Q: An arginine, flanked by valines on a strand, marks this site on an AMIN-like domain-containing protein from Streptomyces. The binder is an 87-residue minibinder.

The target sequence is MADAPRDASRKAGEGRGADVTELAALTEVRVGVHDTYDRVVLDFEGGAPAYTAEYVEALHQDGSGQVVPVEGEHRIMIVLDRARPEHPDREFDPGPRATTTSTVRGLELVSYFEGSTRFGIGVDTRRGDGRPGFRVTAGEDKLIVDIAHEAAGRTG

The starting binder is QLLVVTLELTDDPNEIRVTVSYGGKSVTIIFGEDGIVSVAANDDDVVVRQVADNKVEVNISDYTVLVTATPDEEGDYEVSARYRRRQ

Predicted complex (target, then binder):
């Protein structure tokens, strides 16, 4: 098992590849707590989409440009290519998602616009200065975002 | 004022502690390998119904919260929550 991620730089991946043109459906968001990192899992119908993930100063909606607030001192924006959010369950809202007492403080569906879905993760730093390192791993039908409990360390 | 679902590790690596809170009321559920390990609420009006070994329904104030805790391939829990308001 890998230790906590240390790299806070932008990540990108191809997921299911460019040949798959149908929209993936983001069906569930799951949260796990590990000793040294938190895990956010995005589940999909139709395969894990291509993505970028990076820390941003604000979660801007695609199209409108409006800022979506999220809890946490820092925020990771994940842009999902050819993906849509699943329609809400009529009986239950897709409402508040689980958070942790460690790093993950907020989870927001930022926007859906013209085949692109933006998802935001608000994080706090438990120890050290700066942004926690994170990594993204693509499975067949999921994206796994691991976010360290400790900041990546000081950078000049 | 906010409905919050919070995760925390216990001393047992095969468990996950999940707290559902709203308006000063709360319930803590510990999920384990063989199902629900414990349920502890701070108010008699918070009602928990077990739906499956890994799923509970929490009624707290005007909310019903459905909590699902699913172990991954390594046995670590991943938790999702959904809710509705009764009024």
């Amino acid at each position: 098992m890998a230790d906590a991620p240390r790299d806070a730089s932008r990540k990108a991946g191809e997921g299911r590849g460019a040949d798959v043109t149908e929209l993936a459906a983001l069906t569930e968001v799951r949260v796990g707590v590990h000793d040294t990192y938190d895990r956010v899992v995005l589940d999909f119908e139709g395969g894990a989409p291509a993505y970028t993930a990076e820390y941003v100063e604000a979660l801007h909606q695609d199209g409108s440009g409006q800022v979506v607030p999220v809890e946490g001192e820092h925020r990771i924006m994940i842009v999902l290519d050819r993906a849509r959010p699943e329609h809400p369950d009529r009986e239950f809202d897709p409402g508040p998602r689980a958070t942790t007492t460690s790093t993950v403080r907020g989870l927001e569906l930022v926007s859906y616009f013209e085949g692109s879905t933006r998802f935001g993760i608000g994080v706090d730093t438990r120890r050290g200065d700066g942004r926690p390192g994170f990594r993204v791993t693509a499975g067949e039908d999921k994206l796994i975002v691991d976010i360290a409990h400790e900041a990546a360390g000081r950078t000049g | 004022q906010l409905l919050v679902v919070t995760l925390e590790l216990t001393d047992d690596p095969n468990e996950i502690r999940v707290t559902v809170s709203y308006g000063g009321k709360s319930v803590t559920i510990i999920f384990g390998e063989d199902g629900i390990v414990s349920v502890a609420a701070n108010d008699d009006d918070v009602v928990v119904r077990q739906v499956a070994d890994n799923k509970v329904e929490v009624n707290i104030s005007d909310y019903t919260v459905l909590v699902t805790a699913t172990p991954d391939e390594e046995g670590d829990y991943e938790v999702s929550a959904r809710y509705r308001r009764r009024q």

How do they meet?

A: Every structure and binding effect here is inferred by computation, not measured. The binder's first and eighth strands pair with the target's backbone, while its Glu78 forms a salt bridge with that arginine, target Arg30.

Q: What do the binder substitutions Leu7Phe and Glu78Gln do?

A: They are predicted to impair binding severely. Leu7, on the first strand, originally nestles against target Val31, Val33 and Ala98. Phenylalanine may be too bulky there, and glutamine gives up the charge that pairs with Arg30. No reliable pose emerges, so the starting design stays.

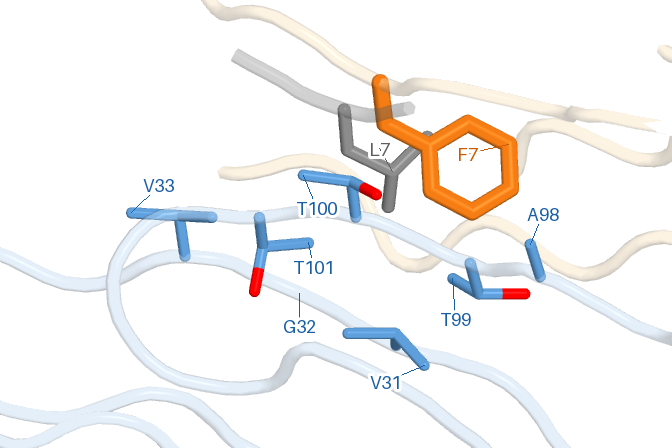
Leu7Phe near target Val31, Val33 and Ala98, with the old side chain gray, the new one orange and the target blue. Dashes in these pictures mark polar contacts in a single prediction; the text follows the consensus of the predictions, so the two can differ.

Q: What about Val5Tyr, Leu7His and Arg84Pro?

A: Computed binding goes down sharply. Histidine brings polarity to a hydrophobic contact, tyrosine adds bulk beside target Ala98, and proline, on the eighth strand, removes a salt bridge to target Glu91. Without a trustworthy pose, these remain possible causes only.

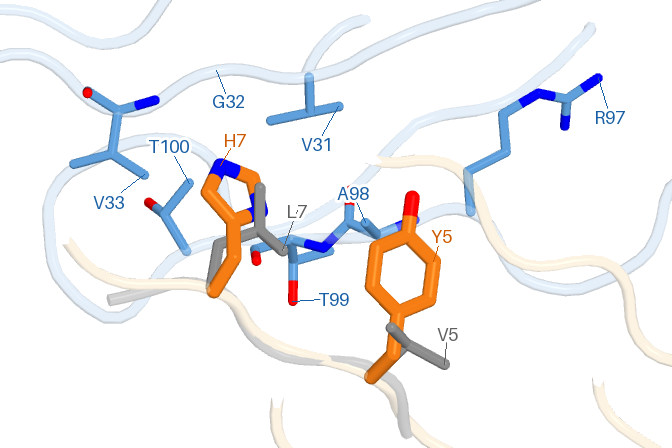
Leu7His and Val5Tyr, laid onto the earlier pose, near target Val31, Val33 and Ala98.

Q: And Val5Glu with Leu66Met?

A: This candidate is far inferior by the score. In the starting design, Val5 rests against target Ala98, and Leu66, on the seventh strand, against target Phe92. A charge beside alanine may be costly, but the new arrangement is too uncertain to tell.

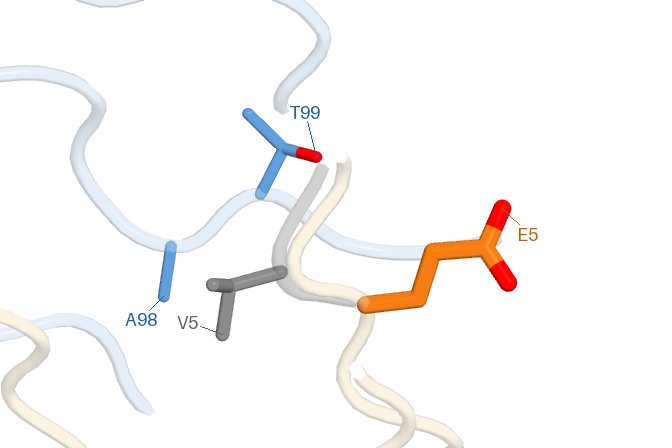
Val5Glu, laid onto the earlier pose, beside target Ala98 and Thr99.

Q: How do Val5Ile, Val79Trp and Arg84Asn fare?

A: They are predicted to impair binding greatly. Val79 pairs through its backbone with target Val31, and tryptophan might crowd that pairing. Isoleucine is a modest enlargement, while asparagine cannot keep the salt bridge to target Glu91. Again, no dependable pose is found.

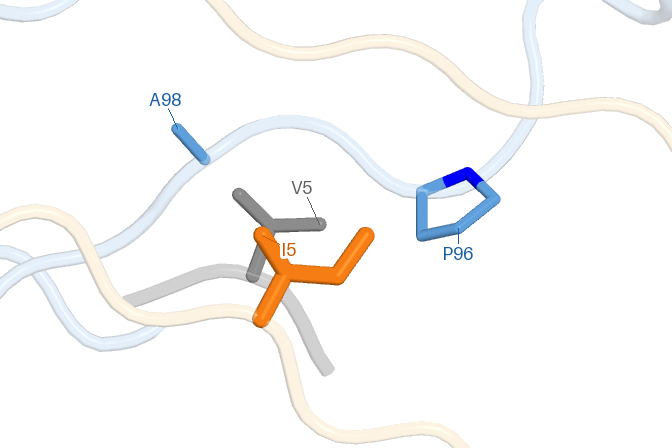
Val5Ile, laid onto the earlier pose, beside target Pro96 and Ala98.

Q: What of Asp76Tyr and Val79Tyr, both on the eighth strand?

A: Computed binding goes down. Tyr76 keeps the contact with target His34 and adds a hydrogen bond to target Asp35, and Tyr79 still pairs with Val31. However, the binder shifts, parting its Thr6 from target Thr100 and its Leu7 from target Val33. The rings may displace it.

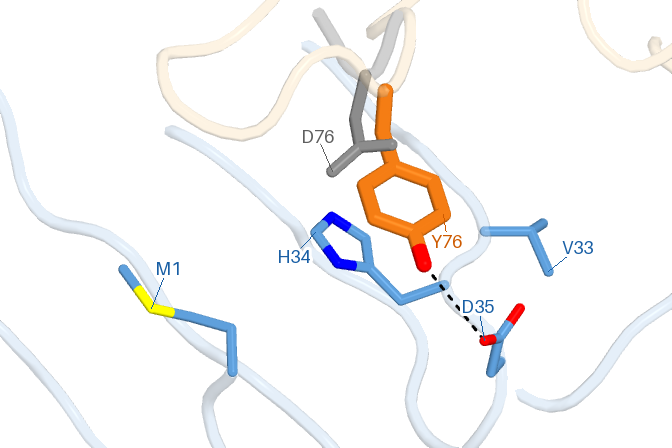
Asp76Tyr beside target Val33, His34 and Asp35.

Q: And Glu78Leu with Tyr83His, on that same strand?

A: The pair is predicted to improve binding and becomes the best design so far. Leu78 gives up the salt bridge but lies against target Arg30, Arg39 and Val41. Arginine's stalk is hydrocarbon, so these residues plausibly offer a nonpolar patch. His83 largely loses tyrosine's contacts with target Asp93, Gly95 and Pro96. That suggests leucine supplies the gain, though neither substitution is tested alone.

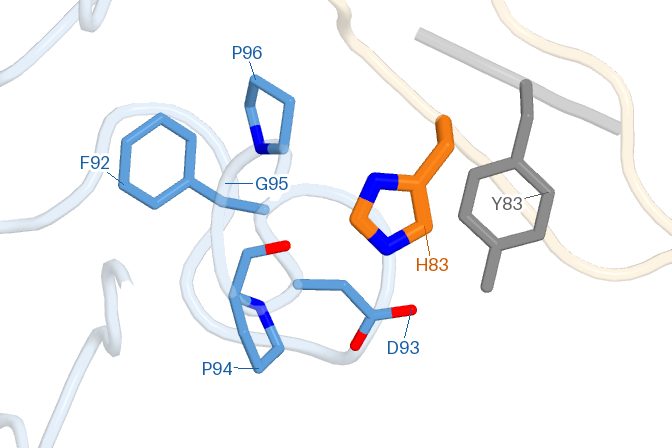
Tyr83His beside target Asp93, Gly95 and Pro96.

Q: What happens on adding Leu7Ile, Tyr77Phe and Val79Ile?

A: Computed binding goes up, and all three are carried into the best design so far. Ile7 keeps target Val31 and Val33 and also reaches Thr101. Phe77, like the tyrosine before it, only grazes the target, and Ile79 retains the backbone bond to Val31. Binder Leu2 gains contact with target Ala98. Isoleucine favors strands and may fit more snugly, but the credit cannot be divided.

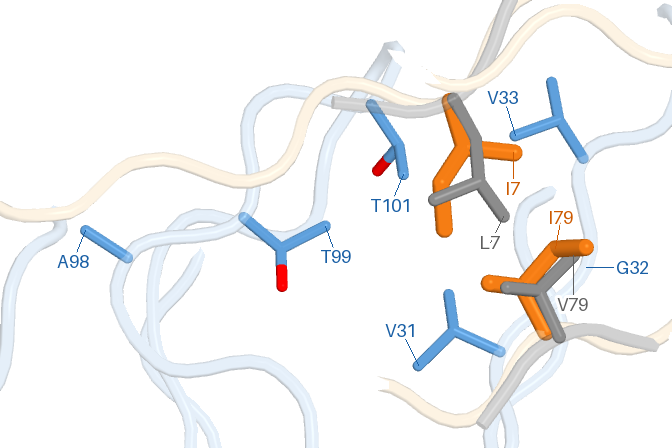
Leu7Ile and Val79Ile near target Val31, Val33 and Thr101.

Q: How does that design respond to Glu74Lys and Ser80Arg?

A: The candidate is inferior by the score. On the eighth strand, Arg80 turns serine's hydrogen bond with target Glu28 into a salt bridge. In the preceding loop, however, Lys74 puts a positive charge near target Arg39, where glutamate forms a salt bridge. Repulsion may outweigh the new pairings.

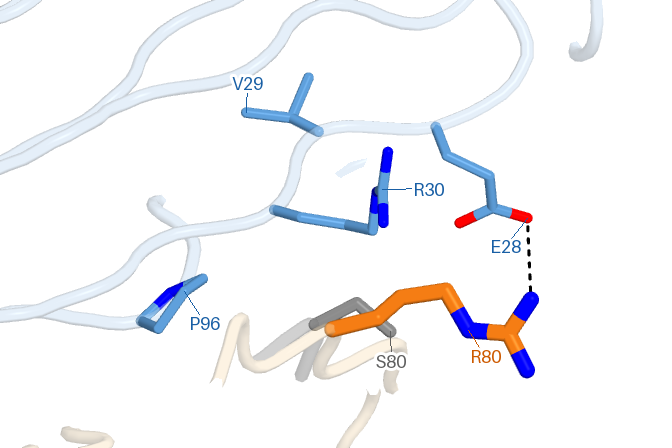
Ser80Arg beside target Glu28 and Arg30.

Q: What about Thr70Ser and Ala81Pro?

A: They are predicted to impair binding. Ser70, on the seventh strand, preserves the hydrogen bond to target Arg30. Pro81 sits closer than alanine against target Gly95 and Pro96. Yet binder Val5 changes backbone partners, and binder Leu2 leaves target Glu71 and Ala98. Proline may distort the eighth strand and disturb the first.

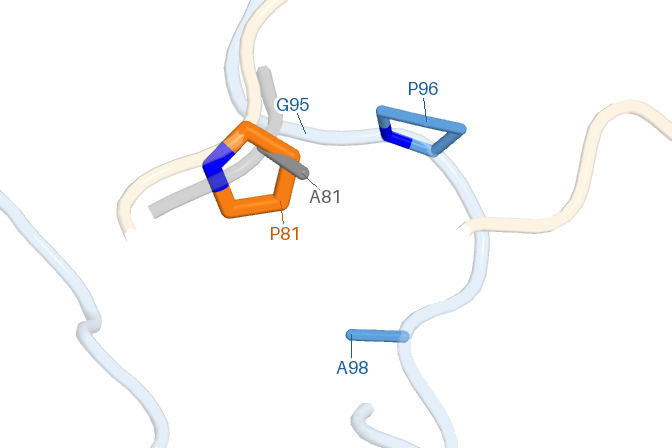
Ala81Pro beside target Gly95, Pro96 and Ala98.

Q: What if Leu78Glu and Ile79Val restore starting residues, alongside His83Arg?

A: Computed binding goes down steeply. Glu78 regains its salt bridge with target Arg30 but loses Arg39 and Val41, while Val79 keeps its backbone bond. Arg83 trades contact with target Arg97 for a salt bridge to Asp93, and binder Val5 loses its backbone pairing. The added salt bridges apparently fail to repay these losses.

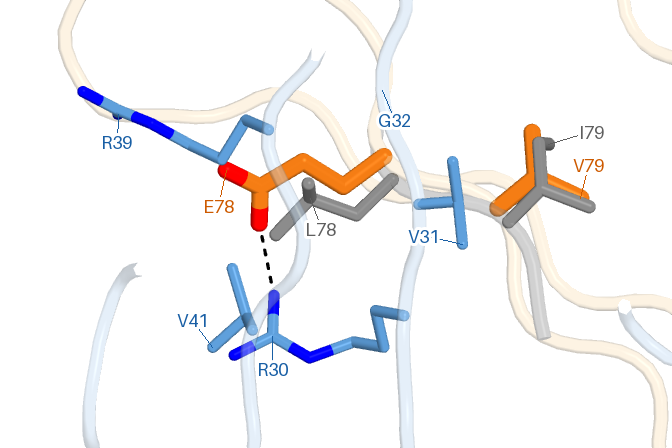
Leu78Glu and Ile79Val near target Arg30, Val31, Arg39 and Val41.

Q: And Leu9Ser with Ile79Leu?

A: By the score, this pair is inferior. Leu9, in the loop after the first strand, covers target Val33, which the small, polar serine hardly reaches. Leu79 keeps the backbone bond, but binder Ile7 slips off target Thr101. Thinner hydrophobic contact is a plausible cause.

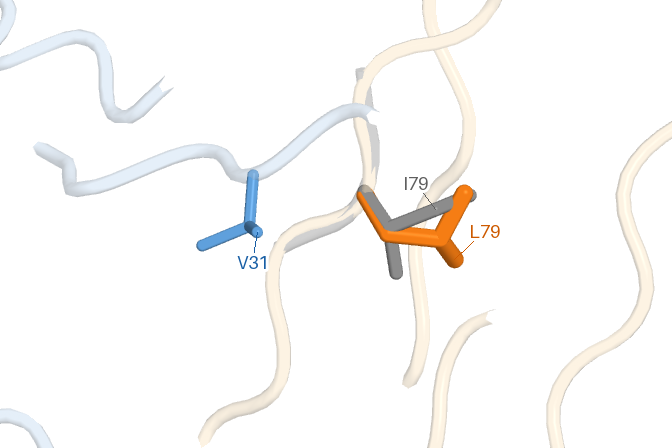
Ile79Leu beside target Val31.

Q: What comes of Leu3Gln, Ile7Thr and His83Asp?

A: Together they are predicted to impair binding. Of isoleucine's target partners, Thr7 keeps only Val33. Asp83 makes a backbone hydrogen bond to target Asp93 but brings like charges together. Position 3, in the opening loop, is peripheral either way, so lost packing and repulsion seem likelier explanations.

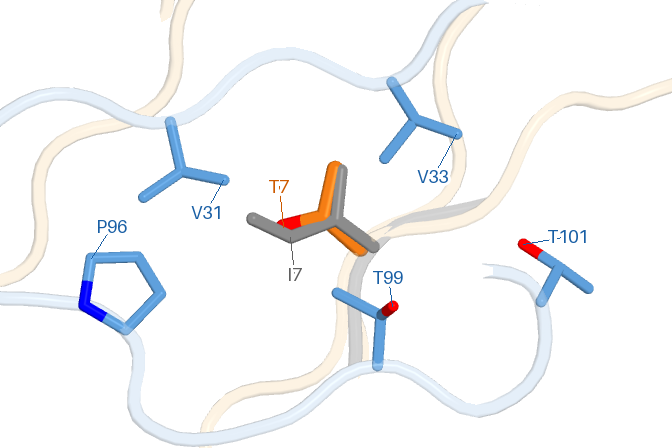
Ile7Thr near target Val31, Val33 and Thr101.

Q: How about Glu73Met, Leu78Thr and Ile79Met?

A: Computed binding goes down by a wide margin. Met73 abandons a loop salt bridge with target Lys142. Thr78 hydrogen-bonds to target Arg30 and touches Val31, but no longer covers Arg39 or Val41. Met79 keeps the backbone pairing. Both the lost charge and the shorter reach could matter.

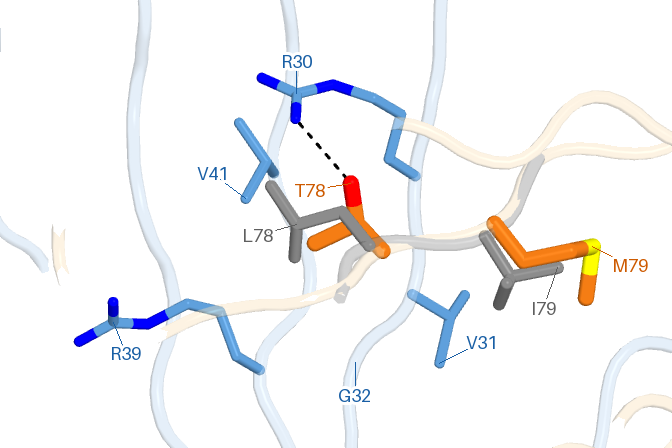
Leu78Thr and Ile79Met near target Arg30, Val31, Arg39 and Val41.

Q: And Leu78Thr with Leu3Glu and Thr70Glu?

A: This combination is far inferior by the score. Thr78 again misses target Arg39 and Val41. Glu70, despite its complementary charge, only brushes target Arg30, losing threonine's hydrogen bond. Glu3 stays marginal. The recurring loss at position 78 suggests that leucine's reach matters.

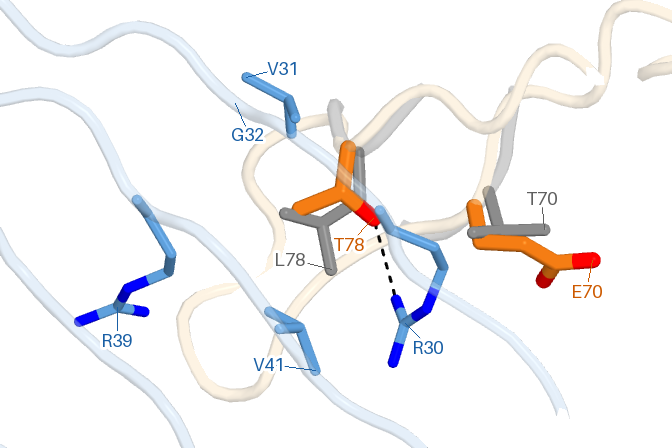
Leu78Thr and Thr70Glu near target Arg30, Arg39 and Val41.

Q: What do Val4Ile and His83Gln do?

A: Computed binding is essentially unchanged, and the best design so far stays. On the first strand, position 4 moves its contact from target Ala98 to Thr99. Gln83 exchanges contact with target Arg97 for a backbone hydrogen bond to Asp93. Both positions seem tolerant, unless the effects cancel.

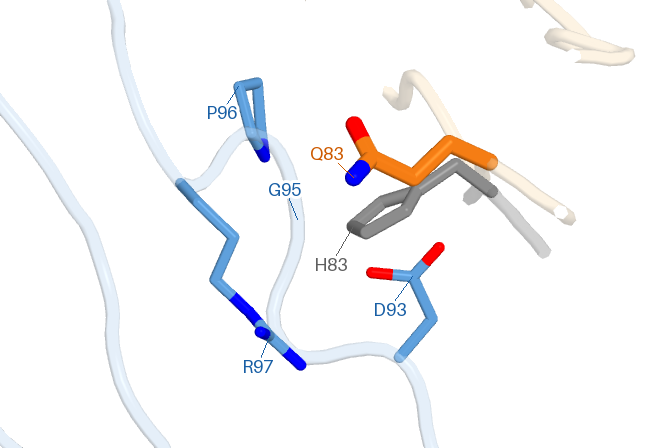
His83Gln near target Asp93 and Arg97.

Q: What about Leu3Asp, Thr6His and Ile79Trp?

A: They are predicted to impair binding markedly. Asp3 remains peripheral, His6 replaces threonine's packing against target Thr100 with a hydrogen bond, and Trp79 still pairs with target Val31. But the binder moves, pulling its Ile7 from Val31 and Thr101. A shift also accompanies tyrosine at 79, suggesting that large rings fit poorly there.

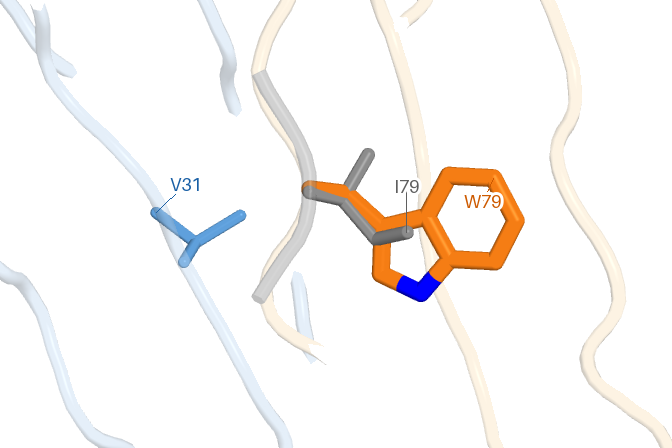
Ile79Trp beside target Val31.

Q: And Leu2Trp, Leu9His and Leu78Pro?

A: Computed binding goes down heavily. Trp2 leaves target Glu71 and Ala98 for Arg97, while His9 stays against target Val33 and hydrogen-bonds to its backbone. Pro78 retains only target Arg30, and binder Thr70 loses its bond to that arginine. Proline probably both uncovers the patch and strains the strand.

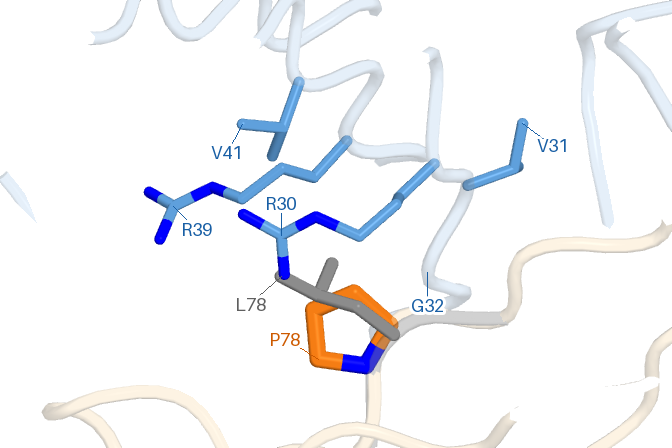
Leu78Pro near target Arg30, Arg39 and Val41.

Q: How do Thr6Gln, Ile7Val and Leu78Ser fare?

A: The candidate is much inferior by the score. Gln6 loosens from target Thr100, and the shorter Val7 only skims target Val31, Val33 and Thr101. Ser78 hydrogen-bonds to target Arg30 but loses Arg39 and Val41. Both strands appear to give up packing.

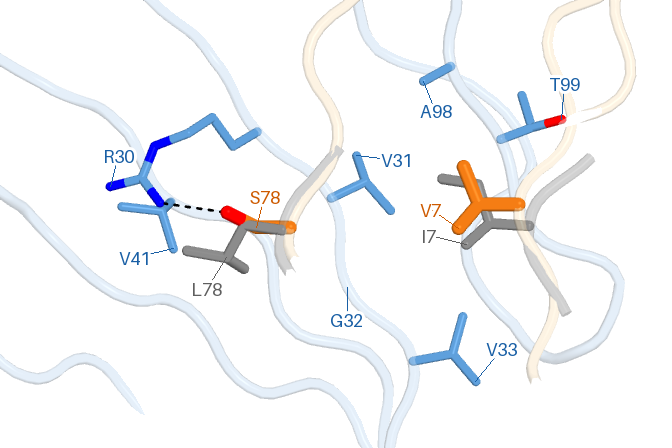
Ile7Val and Leu78Ser near target Arg30, Val31, Val33 and Val41.

Q: Which design is best overall?

A: The one carrying Leu7Ile, Tyr77Phe, Glu78Leu, Val79Ile and Tyr83His. It is far superior to the start by the score, with a confidently predicted interface.

Its sequence is QLLVVTIELTDDPNEIRVTVSYGGKSVTIIFGEDGIVSVAANDDDVVVRQVADNKVEVNISDYTVLVTATPDEEGDFLISARHRRRQ

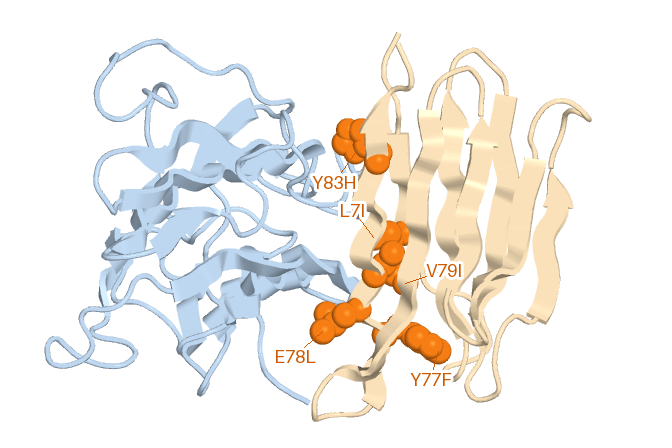
The final complex, with the target pale blue, the binder pale orange and side chains that differ from the start as orange spheres.

Q: What does this target want from a binder?

A: The predictions favor backbone pairing, from binder Val5 to target Ala98 and Thr100 and from binder Ile79 to target Val31, supported by medium-sized aliphatic side chains. These include leucine at 78 across target Arg30, Arg39 and Val41, isoleucine at 7 against Val31, Val33 and Thr101, and leucine at 9 over Val33.

Around them, binder Asp72 and Glu74 pair with target Arg39, and binder Glu73 with target Lys142. Binder Thr70 hydrogen-bonds to target Arg30, while binder Ser80 and Arg82 engage target Glu28.

Because the substitutions come in groups, individual preferences are inferences. The predictions disfavor rings at 7 or 79, smaller or polar residues at 7 or 78, proline in the eighth strand, and like charges facing target Arg39 or Asp93. An added salt bridge or hydrogen bond does not appear to compensate for lost hydrophobic packing.